# Nanobody mutations at a strand-rich site on riboflavin synthase

The target is riboflavin synthase from Halogeometricum pallidum, an enzyme of vitamin B2 biosynthesis; the sequence used may cover only one domain.

Target sequence: MYKRQVQGHVDTTATVTGIERVGDDWFFEFDLPESIAKYVVQKGSVCLDGISLTVADRRENDFSVAVVPTTYEVTTLSEKSAGDPVHVEVDVVAKYVENMVSGYADALAR

Starting nanobody sequence: DVQLQESGGGLVQAGGSLRLSCAASGSILSFSIVGWWRQAPGKEREFVARISSAGDTNLADSVKGRFTISIDSAENTLALQMNRLKPEDTAVYYCFAFRRRTYWGQGTQVTVSS

The predicted pose of the binder on its target:
């Protein structure tokens, strides 16, 4: 049971919980909304405020992305602070796999 | 509050090796990123190496191929293996951790004699 838009992507809001530059890259941390948690996987793709990024780390209740300097400088990420919201869209393949598993589980219950 | 404590520094001849350790008061894997920075006398603190809780590593160009960063989750420590040390590696080495905010250790001195 998922809270969903009409489209195949899950649109929700996540909150920036930390920002730090380590070496050349910028690291952004976010709280992980329950509605999208199963779709956010380490090394998977996530779209934040329209910016496609790779999930660097995924833990029980949060996730992070590493942002190269040029992406940071030319996007709205450079304007973010802890506490700010971002729009999140998740990888449709992960949602598709979940639908397949759910159908299998239902068939077995018969 | 998070506390980080470095150990393993000391005096070593050029070409030698040292292994630094950083103990954390909380779980080392609870941070998004942990790593090492160093500061030589009269210079700005510079990045050395980082590792994520997922095991992804990145090292400064000046130490690539010589240094290795790792997490020992069983011992709850961050390590920096430093091989083929040069006098230019002489610095105070700081353990660094990030989650929501930045935490620093007090530093451990590494001195490489020629």

The site consists mostly of strands, with some adjoining loop residues. It combines the target's hydrophobic V22 and F27 with many charged residues, including E20, D25, E29, K43, D57, R59 and D62.

Nothing here is measured: all structures and binding effects are model predictions. Each variant is compared with the parent sequence, meaning the best design up to that point. Residues are numbered sequentially along each chain, without an antibody numbering scheme, and all mutations are in the binder.

## 1. R50→L and D56→W

Predicted affinity for the R50→L, D56→W variant falls sharply. In the parent, CDR2 residue R50 lies against the target's V22 and F27, hydrogen-bonds to the V22 backbone and forms a salt bridge with D25. Binder D56 pairs with target K43. The uncharged replacements can form neither salt bridge, which may explain why no reliable pose emerges.

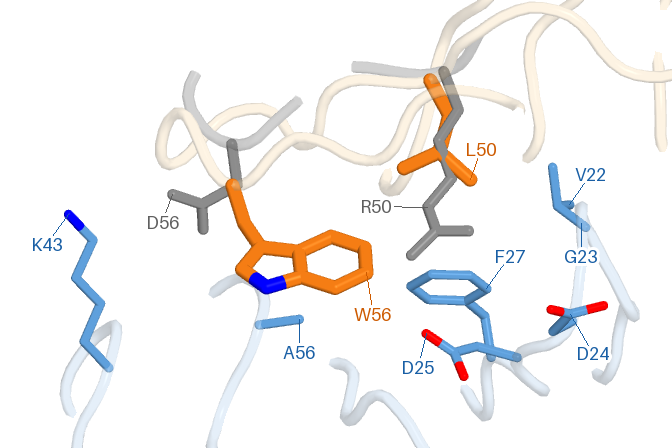
R50→L and D56→W near target V22, D25, F27 and K43, with old side chains in gray, new ones in orange and target residues in blue. Each close-up shows one of several predicted models, with close polar atoms joined by dashes; the text goes by what most predictions agree on, which may be fewer bonds.

## 2. F98→V and R100→Y

As far as predicted binding goes, F98→V with R100→Y is strongly detrimental. In the parent's CDR3, F98 covers the target's G18, I19, E20 and E29, while R100 touches T17 and makes a backbone hydrogen bond to E29. Valine is probably too small to replace the ring, although the variant's placement is too uncertain to show this.

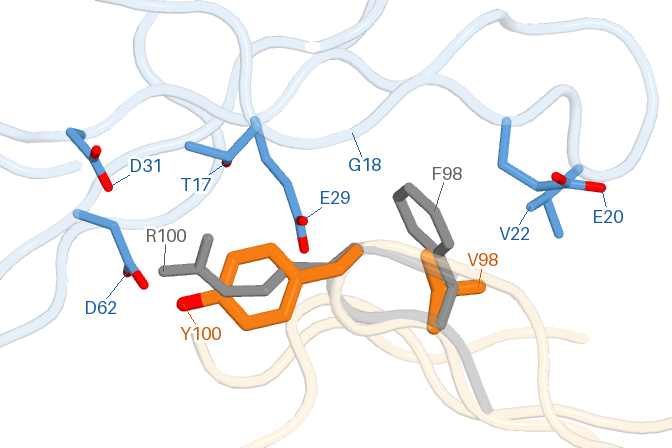
F98→V and R100→Y laid onto the parent's pose, near target T17, G18, E20 and E29.

## 3. N58→Y and R100→G

The computed result for N58→Y with R100→G is a large setback. Binder N58 has no steady target contact to lose. Glycine at 100 removes the side chain beside target T17 and may loosen the backbone that bonds to E29. Added tyrosine bulk could also be responsible, and the model settles on no binding mode.

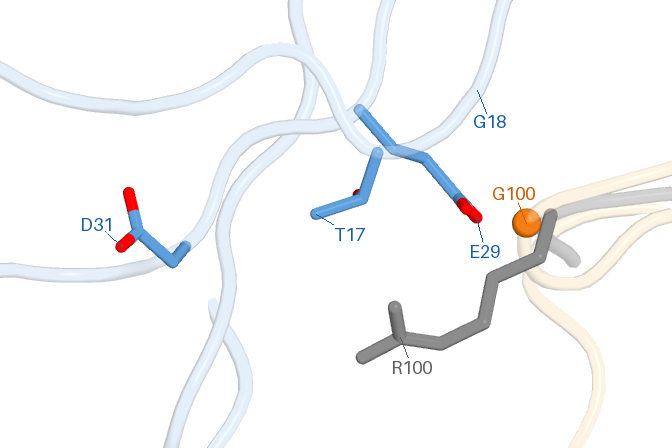
R100→G near target T17, G18, E29 and D31.

## 4. S30→D and S32→F

Predicted affinity goes up for the S30→D, S32→F variant. In CDR1, S32 touches the target's E29 and hydrogen-bonds to E29 and R59. F32 gives up those bonds but spreads across target E29, D57, R59, D62, F63 and S64. Even charged side chains have carbon stems on which a ring can rest.

Binder position 30, previously just grazing target R59, now makes a backbone hydrogen bond to it. So do binder L29 and F31, and S53 also gains a bond to R59. Broader packing and a better-seated loop plausibly account for the gain, though neither mutation is tested alone. This variant becomes the parent sequence.

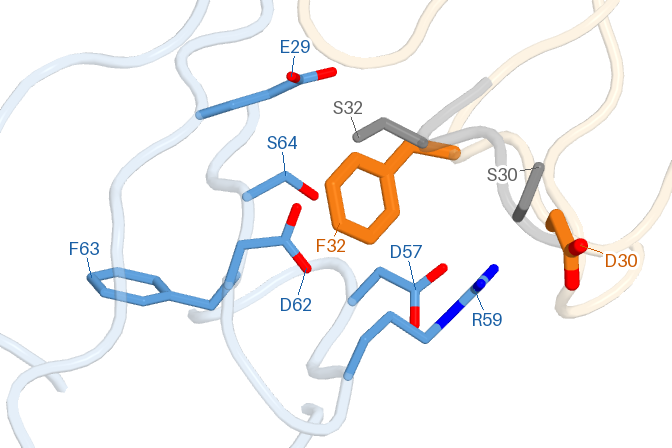
S30→D and S32→F near target E29, D57, R59, D62, F63 and S64.

## 5. R50→N and S53→Y

For modelled binding, R50→N with S53→Y is highly detrimental, and the complex cannot be placed reliably. Asparagine lacks the reach and charge with which R50 engages target V22, F27 and D25. Tyrosine keeps a hydroxyl at 53 but holds it much farther out, probably disrupting the serine's hydrogen bonds to target D57 and R59.

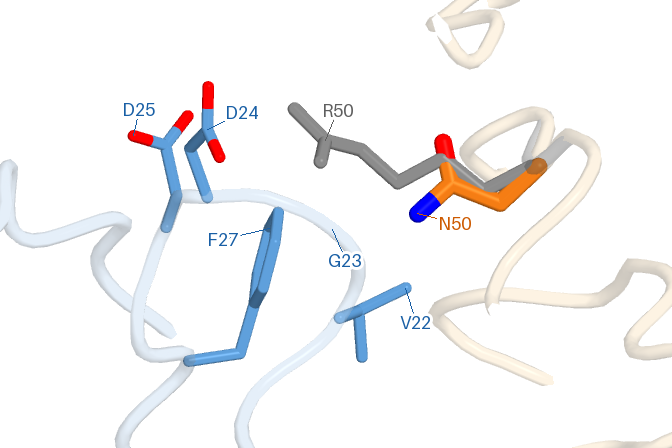
R50→N laid onto the parent's pose, near target V22, D25 and F27.

## 6. S53→T and F96→M

The prediction for S53→T with F96→M is an improvement. Threonine keeps the hydrogen bonds to target D57 and R59 while adding a methyl group, and flexible methionine takes over the ring's contact with target V22. Binder T102 also gains packing against target E20. Such similar contacts do not clearly explain the gain or assign it to either mutation. Both are carried into the new parent sequence.

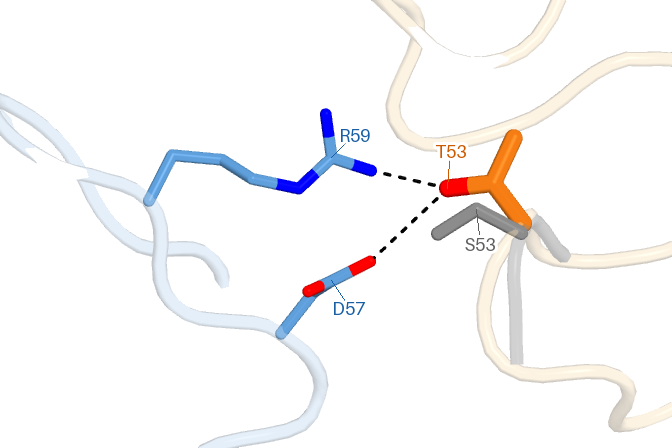
S53→T beside target D57 and R59.

## 7. F31→I and F32→Y

Predicted affinity drops steeply for the F31→I, F32→Y variant, which has no dependable pose. Binder F31 bonds to target R59 through its backbone, which a branched isoleucine might shift. Tyrosine adds a hydroxyl that may fit poorly where F32 meets target D57, R59 and S64. Either explanation is tentative.

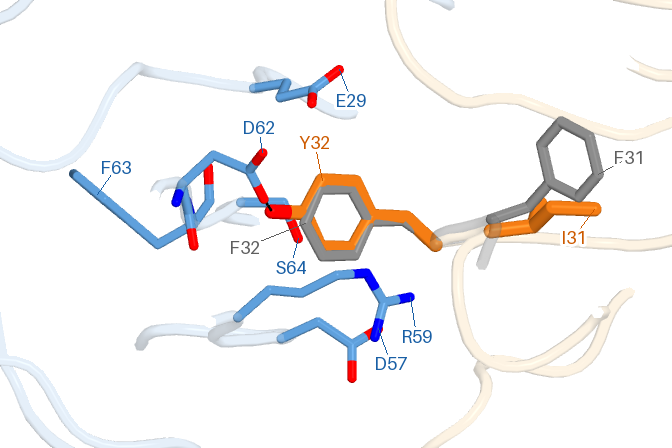
F31→I and F32→Y near target E29, D57, R59, D62 and S64.

## 8. F32→W and F98→P

In terms of expected binding, F32→W with F98→P is very detrimental. Both parent rings make broad contacts that include target E29. Tryptophan may be too large for the space around F32, while proline removes the ring lying along target G18 to E20 and constrains the CDR3 backbone. The model finds no convincing arrangement.

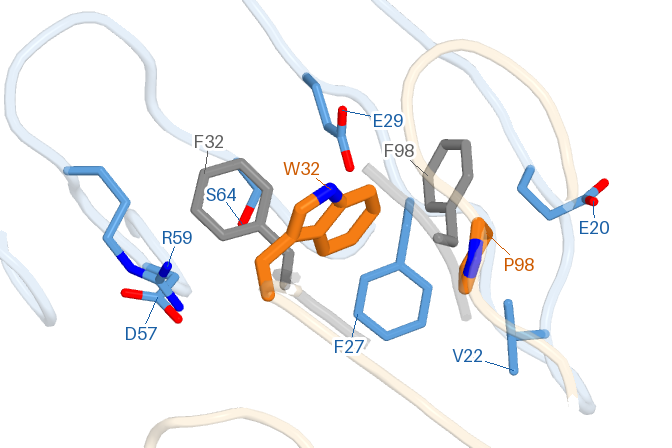
F32→W and F98→P laid onto the parent's pose, near target E20, E29, R59 and S64.

## 9. D30→N and F32→I

The modelled outcome for D30→N with F32→I is a major setback. I32 reaches only E29 and S64 of the target patch that F32 covers. Binder T53 loses its bond to target D57, and F98 loses contact with target E29.

There are gains: N30 makes a backbone bond to target R59, which D30 only brushes in the current parent, and binder R99 pairs with target E29. These apparently cannot offset the losses, suggesting that hydrophobicity at 32 is not enough without a suitable shape.

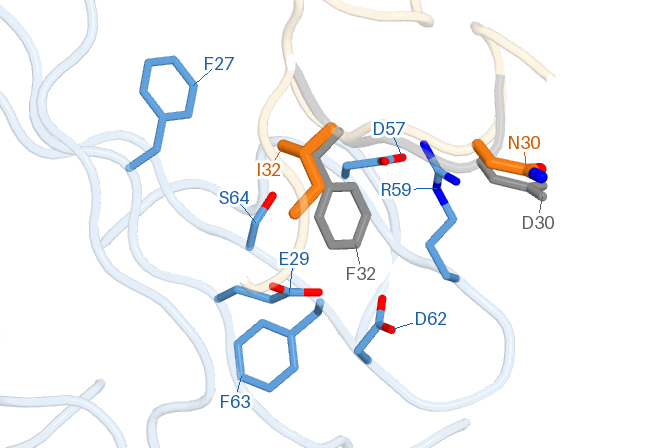
D30→N and F32→I near target E29, D57, R59 and S64.

## 10. I33→F and F98→I

Predicted affinity for the I33→F, F98→I variant is far lower, with no well-defined complex. Binder I33 fits against target V22 and F27, where a ring may cause crowding. At 98, branched isoleucine probably cannot reproduce the flat contact along target G18 to E20.

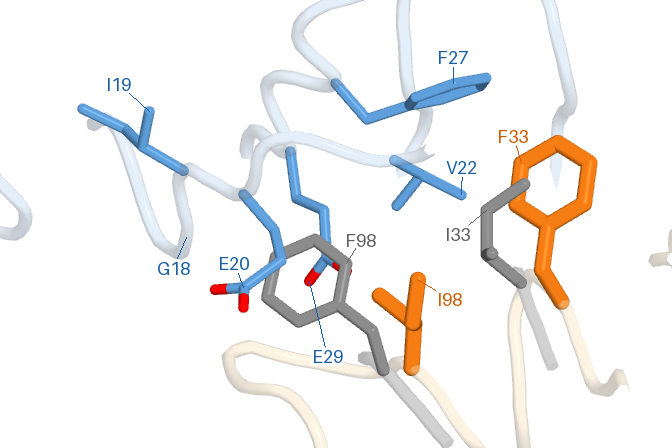
I33→F and F98→I near target G18, I19, E20, V22 and F27.

## 11. L29→V and F32→R

As far as computed binding goes, L29→V with F32→R is severely detrimental. Valine could disturb the backbone bond from binder L29 to target R59. Arginine replaces the F32 ring with a positive charge near acidic target residues, but also near R59. Without a trustworthy pose, the cause remains unresolved.

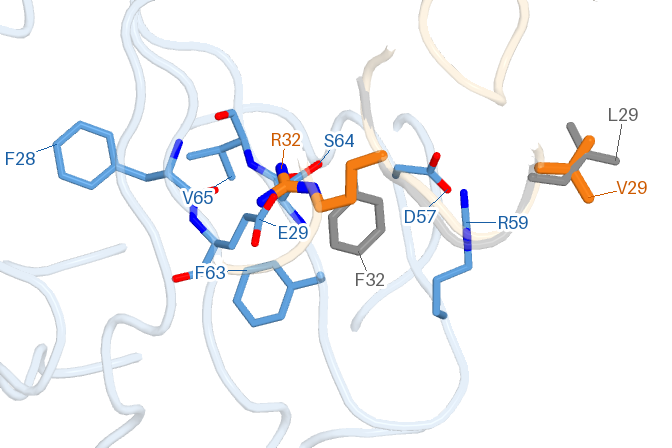
L29→V and F32→R laid onto the parent's pose, near target E29, D57, R59 and S64.

## 12. F32→D and R100→Y

The prediction for F32→D with R100→Y is a setback, and the nanobody docks differently. D32 leaves the F32 patch, touching target G50 and hydrogen-bonding to S52. Y100 exchanges the arginine's contacts with target T17, E29 and D62 for S45, S52 and L53. An acid at 32 and the loss of the salt bridge that R100 makes to D62 in this parent may both disfavor the original, acidic site.

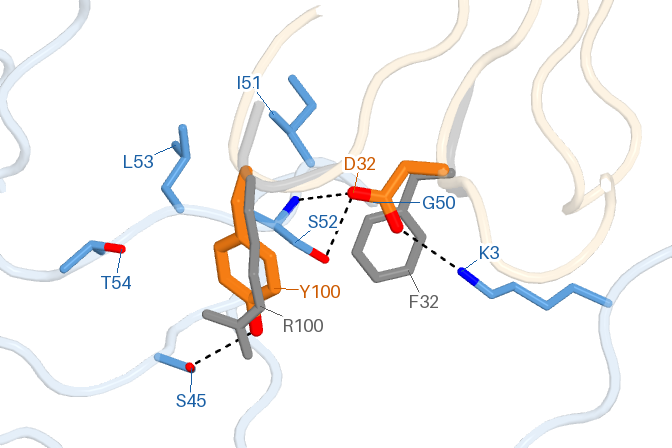
F32→D and R100→Y near target S45, G50, S52 and L53, with the parent laid onto the new pose.

## 13. R99→K and R100→K

Predicted affinity for the R99→K, R100→K variant declines sharply, and its position on the target is uncertain. Both parent arginines form salt bridges with target D62, and R99 also rests against target R59 despite their like charges. Lysine preserves the charge but lacks the flat guanidinium group, so shape or hydrogen-bond geometry probably matters at one or both positions.

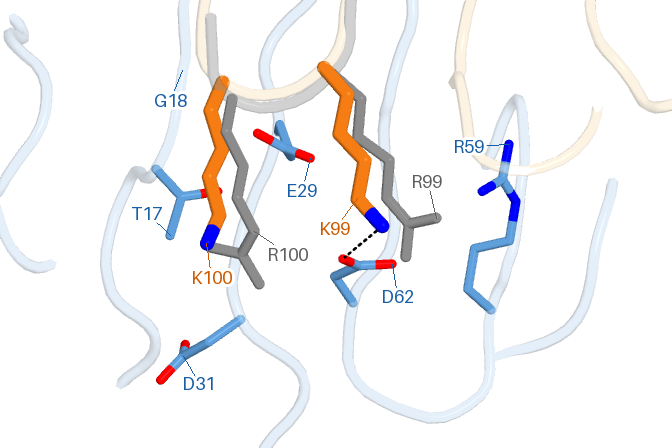
R99→K and R100→K near target T17, E29, R59 and D62.

## 14. F32→R and I33→Y

For predicted binding, F32→R with I33→Y is roughly neutral. The pose changes: R32 leaves the F32 patch to bond with the backbone of target I19 and lie against E20. Y33 meets target G18 and A82 in place of V22 and F27. This alternative interface may compensate for the lost one, so the result does not show that the original pose tolerates these residues. The parent sequence is retained.

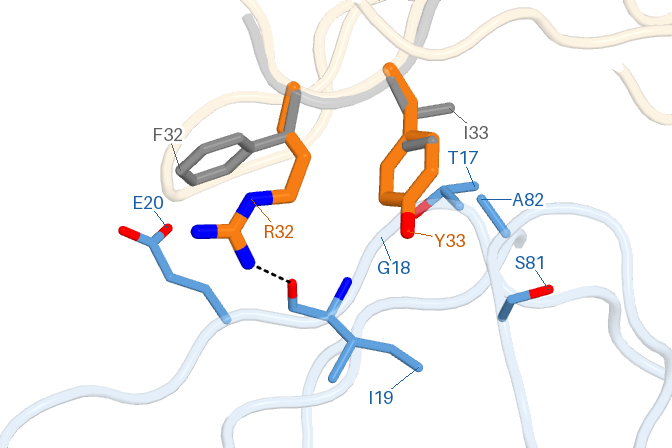
F32→R and I33→Y near target G18, I19, E20 and A82, with the parent laid onto the new pose.

## 15. F32→Q and R50→Y

The computed outcome for F32→Q with R50→Y is a setback. Q32 hydrogen-bonds to target E29, D62 and S64, but its packing is limited to E29. Y50 keeps the contacts with target V22 and F27, while a hydrogen bond replaces the D25 salt bridge and the bond to the V22 backbone disappears. Binder R99 also stops resting against target R59. The new polar bonds seem insufficient to cover these losses.

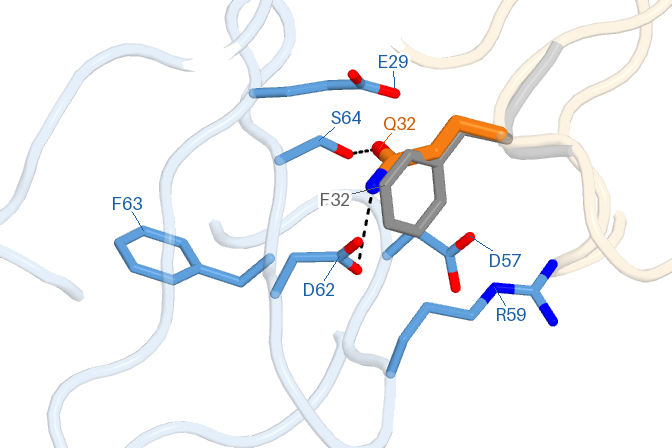
F32→Q near target E29, R59, D62 and S64.

## 16. I33→E and T53→P

Predicted affinity is much lower for the I33→E, T53→P variant, which adopts a different pose. E33 abandons target V22 and F27 and only skims A82. P53 has no hydroxyl for target D57 and R59 and makes no stable contact. A charge facing the hydrophobic patch, together with the lost hydrogen bonds, plausibly displaces the binder.

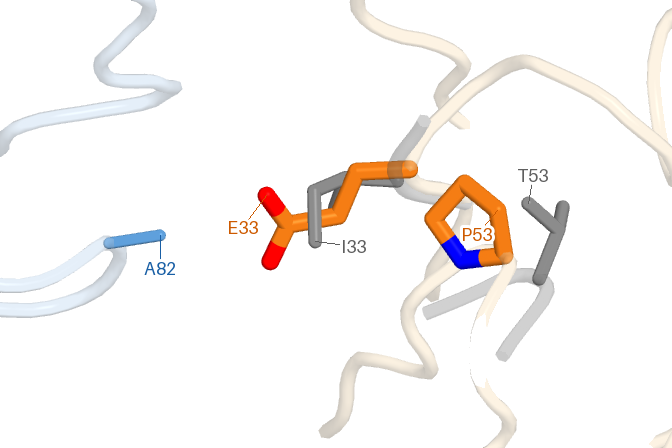
I33→E and T53→P with target A82, the parent laid onto the new pose.

## 17. A54→G and F98→M

As far as modelled binding goes, A54→G with F98→M is strongly detrimental, leaving no credible pose. Binder A54 has only marginal contact with target Q42 and D57, although glycine could loosen CDR2. Methionine, accepted at 96, may lack the flat surface that F98 presents to target G18, I19, E20 and E29.

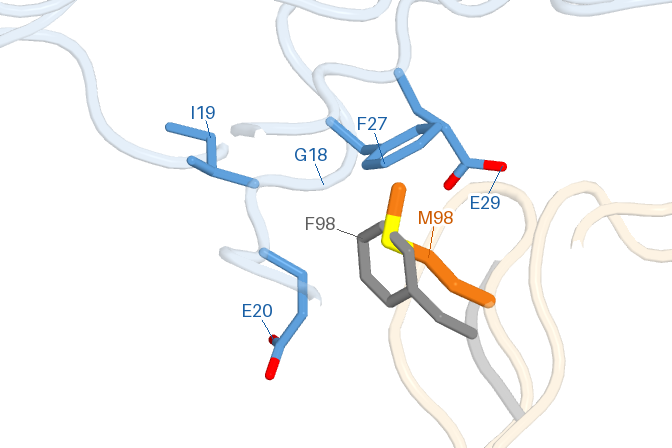
F98→M near target G18, I19, E20 and E29.

## Final design and target preferences

The best design is variant 6, carrying S30→D, S32→F, S53→T and F96→M. Its predicted binding is far better than that of the starting nanobody, and its interface is modelled with confidence.

Final sequence: DVQLQESGGGLVQAGGSLRLSCAASGSILDFFIVGWWRQAPGKEREFVARISTAGDTNLADSVKGRFTISIDSAENTLALQMNRLKPEDTAVYYCMAFRRRTYWGQGTQVTVSS

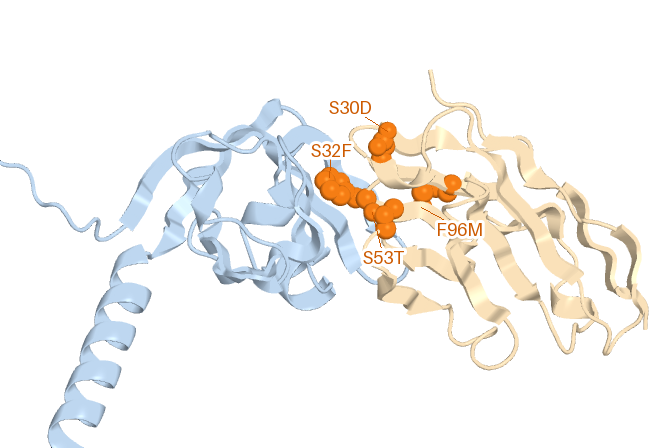
The final complex, with the target in pale blue, the binder in pale orange and side chains that differ from the start as orange spheres.

Because every variant changes two residues, preferences at individual positions are inferences. The predictions favor phenylalanine at binder 32, over the target surface around E29, R59 and S64, and at binder 98, along target G18 to E20. No replacement of either phenylalanine appears in an improved variant, and the one neutral case binds in another pose. The target's V22 suits hydrophobic partners: binder I33, which also meets target F27, framework F47 and M96.

Around these contacts, the predictions favor specific polar partners. Target R59 bonds to the backbone of binder L29 and F31, and shares with target D57 a small hydroxyl side chain at binder 53, threonine in the best design. Binder R50 pairs with target D25, D56 with target K43, and R99 and R100 with target D62, while binder T102 bonds to target E20.

For this pose, the predictions argue against replacing either phenylalanine, putting bulk or charge at 33, placing tyrosine or proline at 53, removing the interface salt bridges, or exchanging both R99 and R100 for lysine.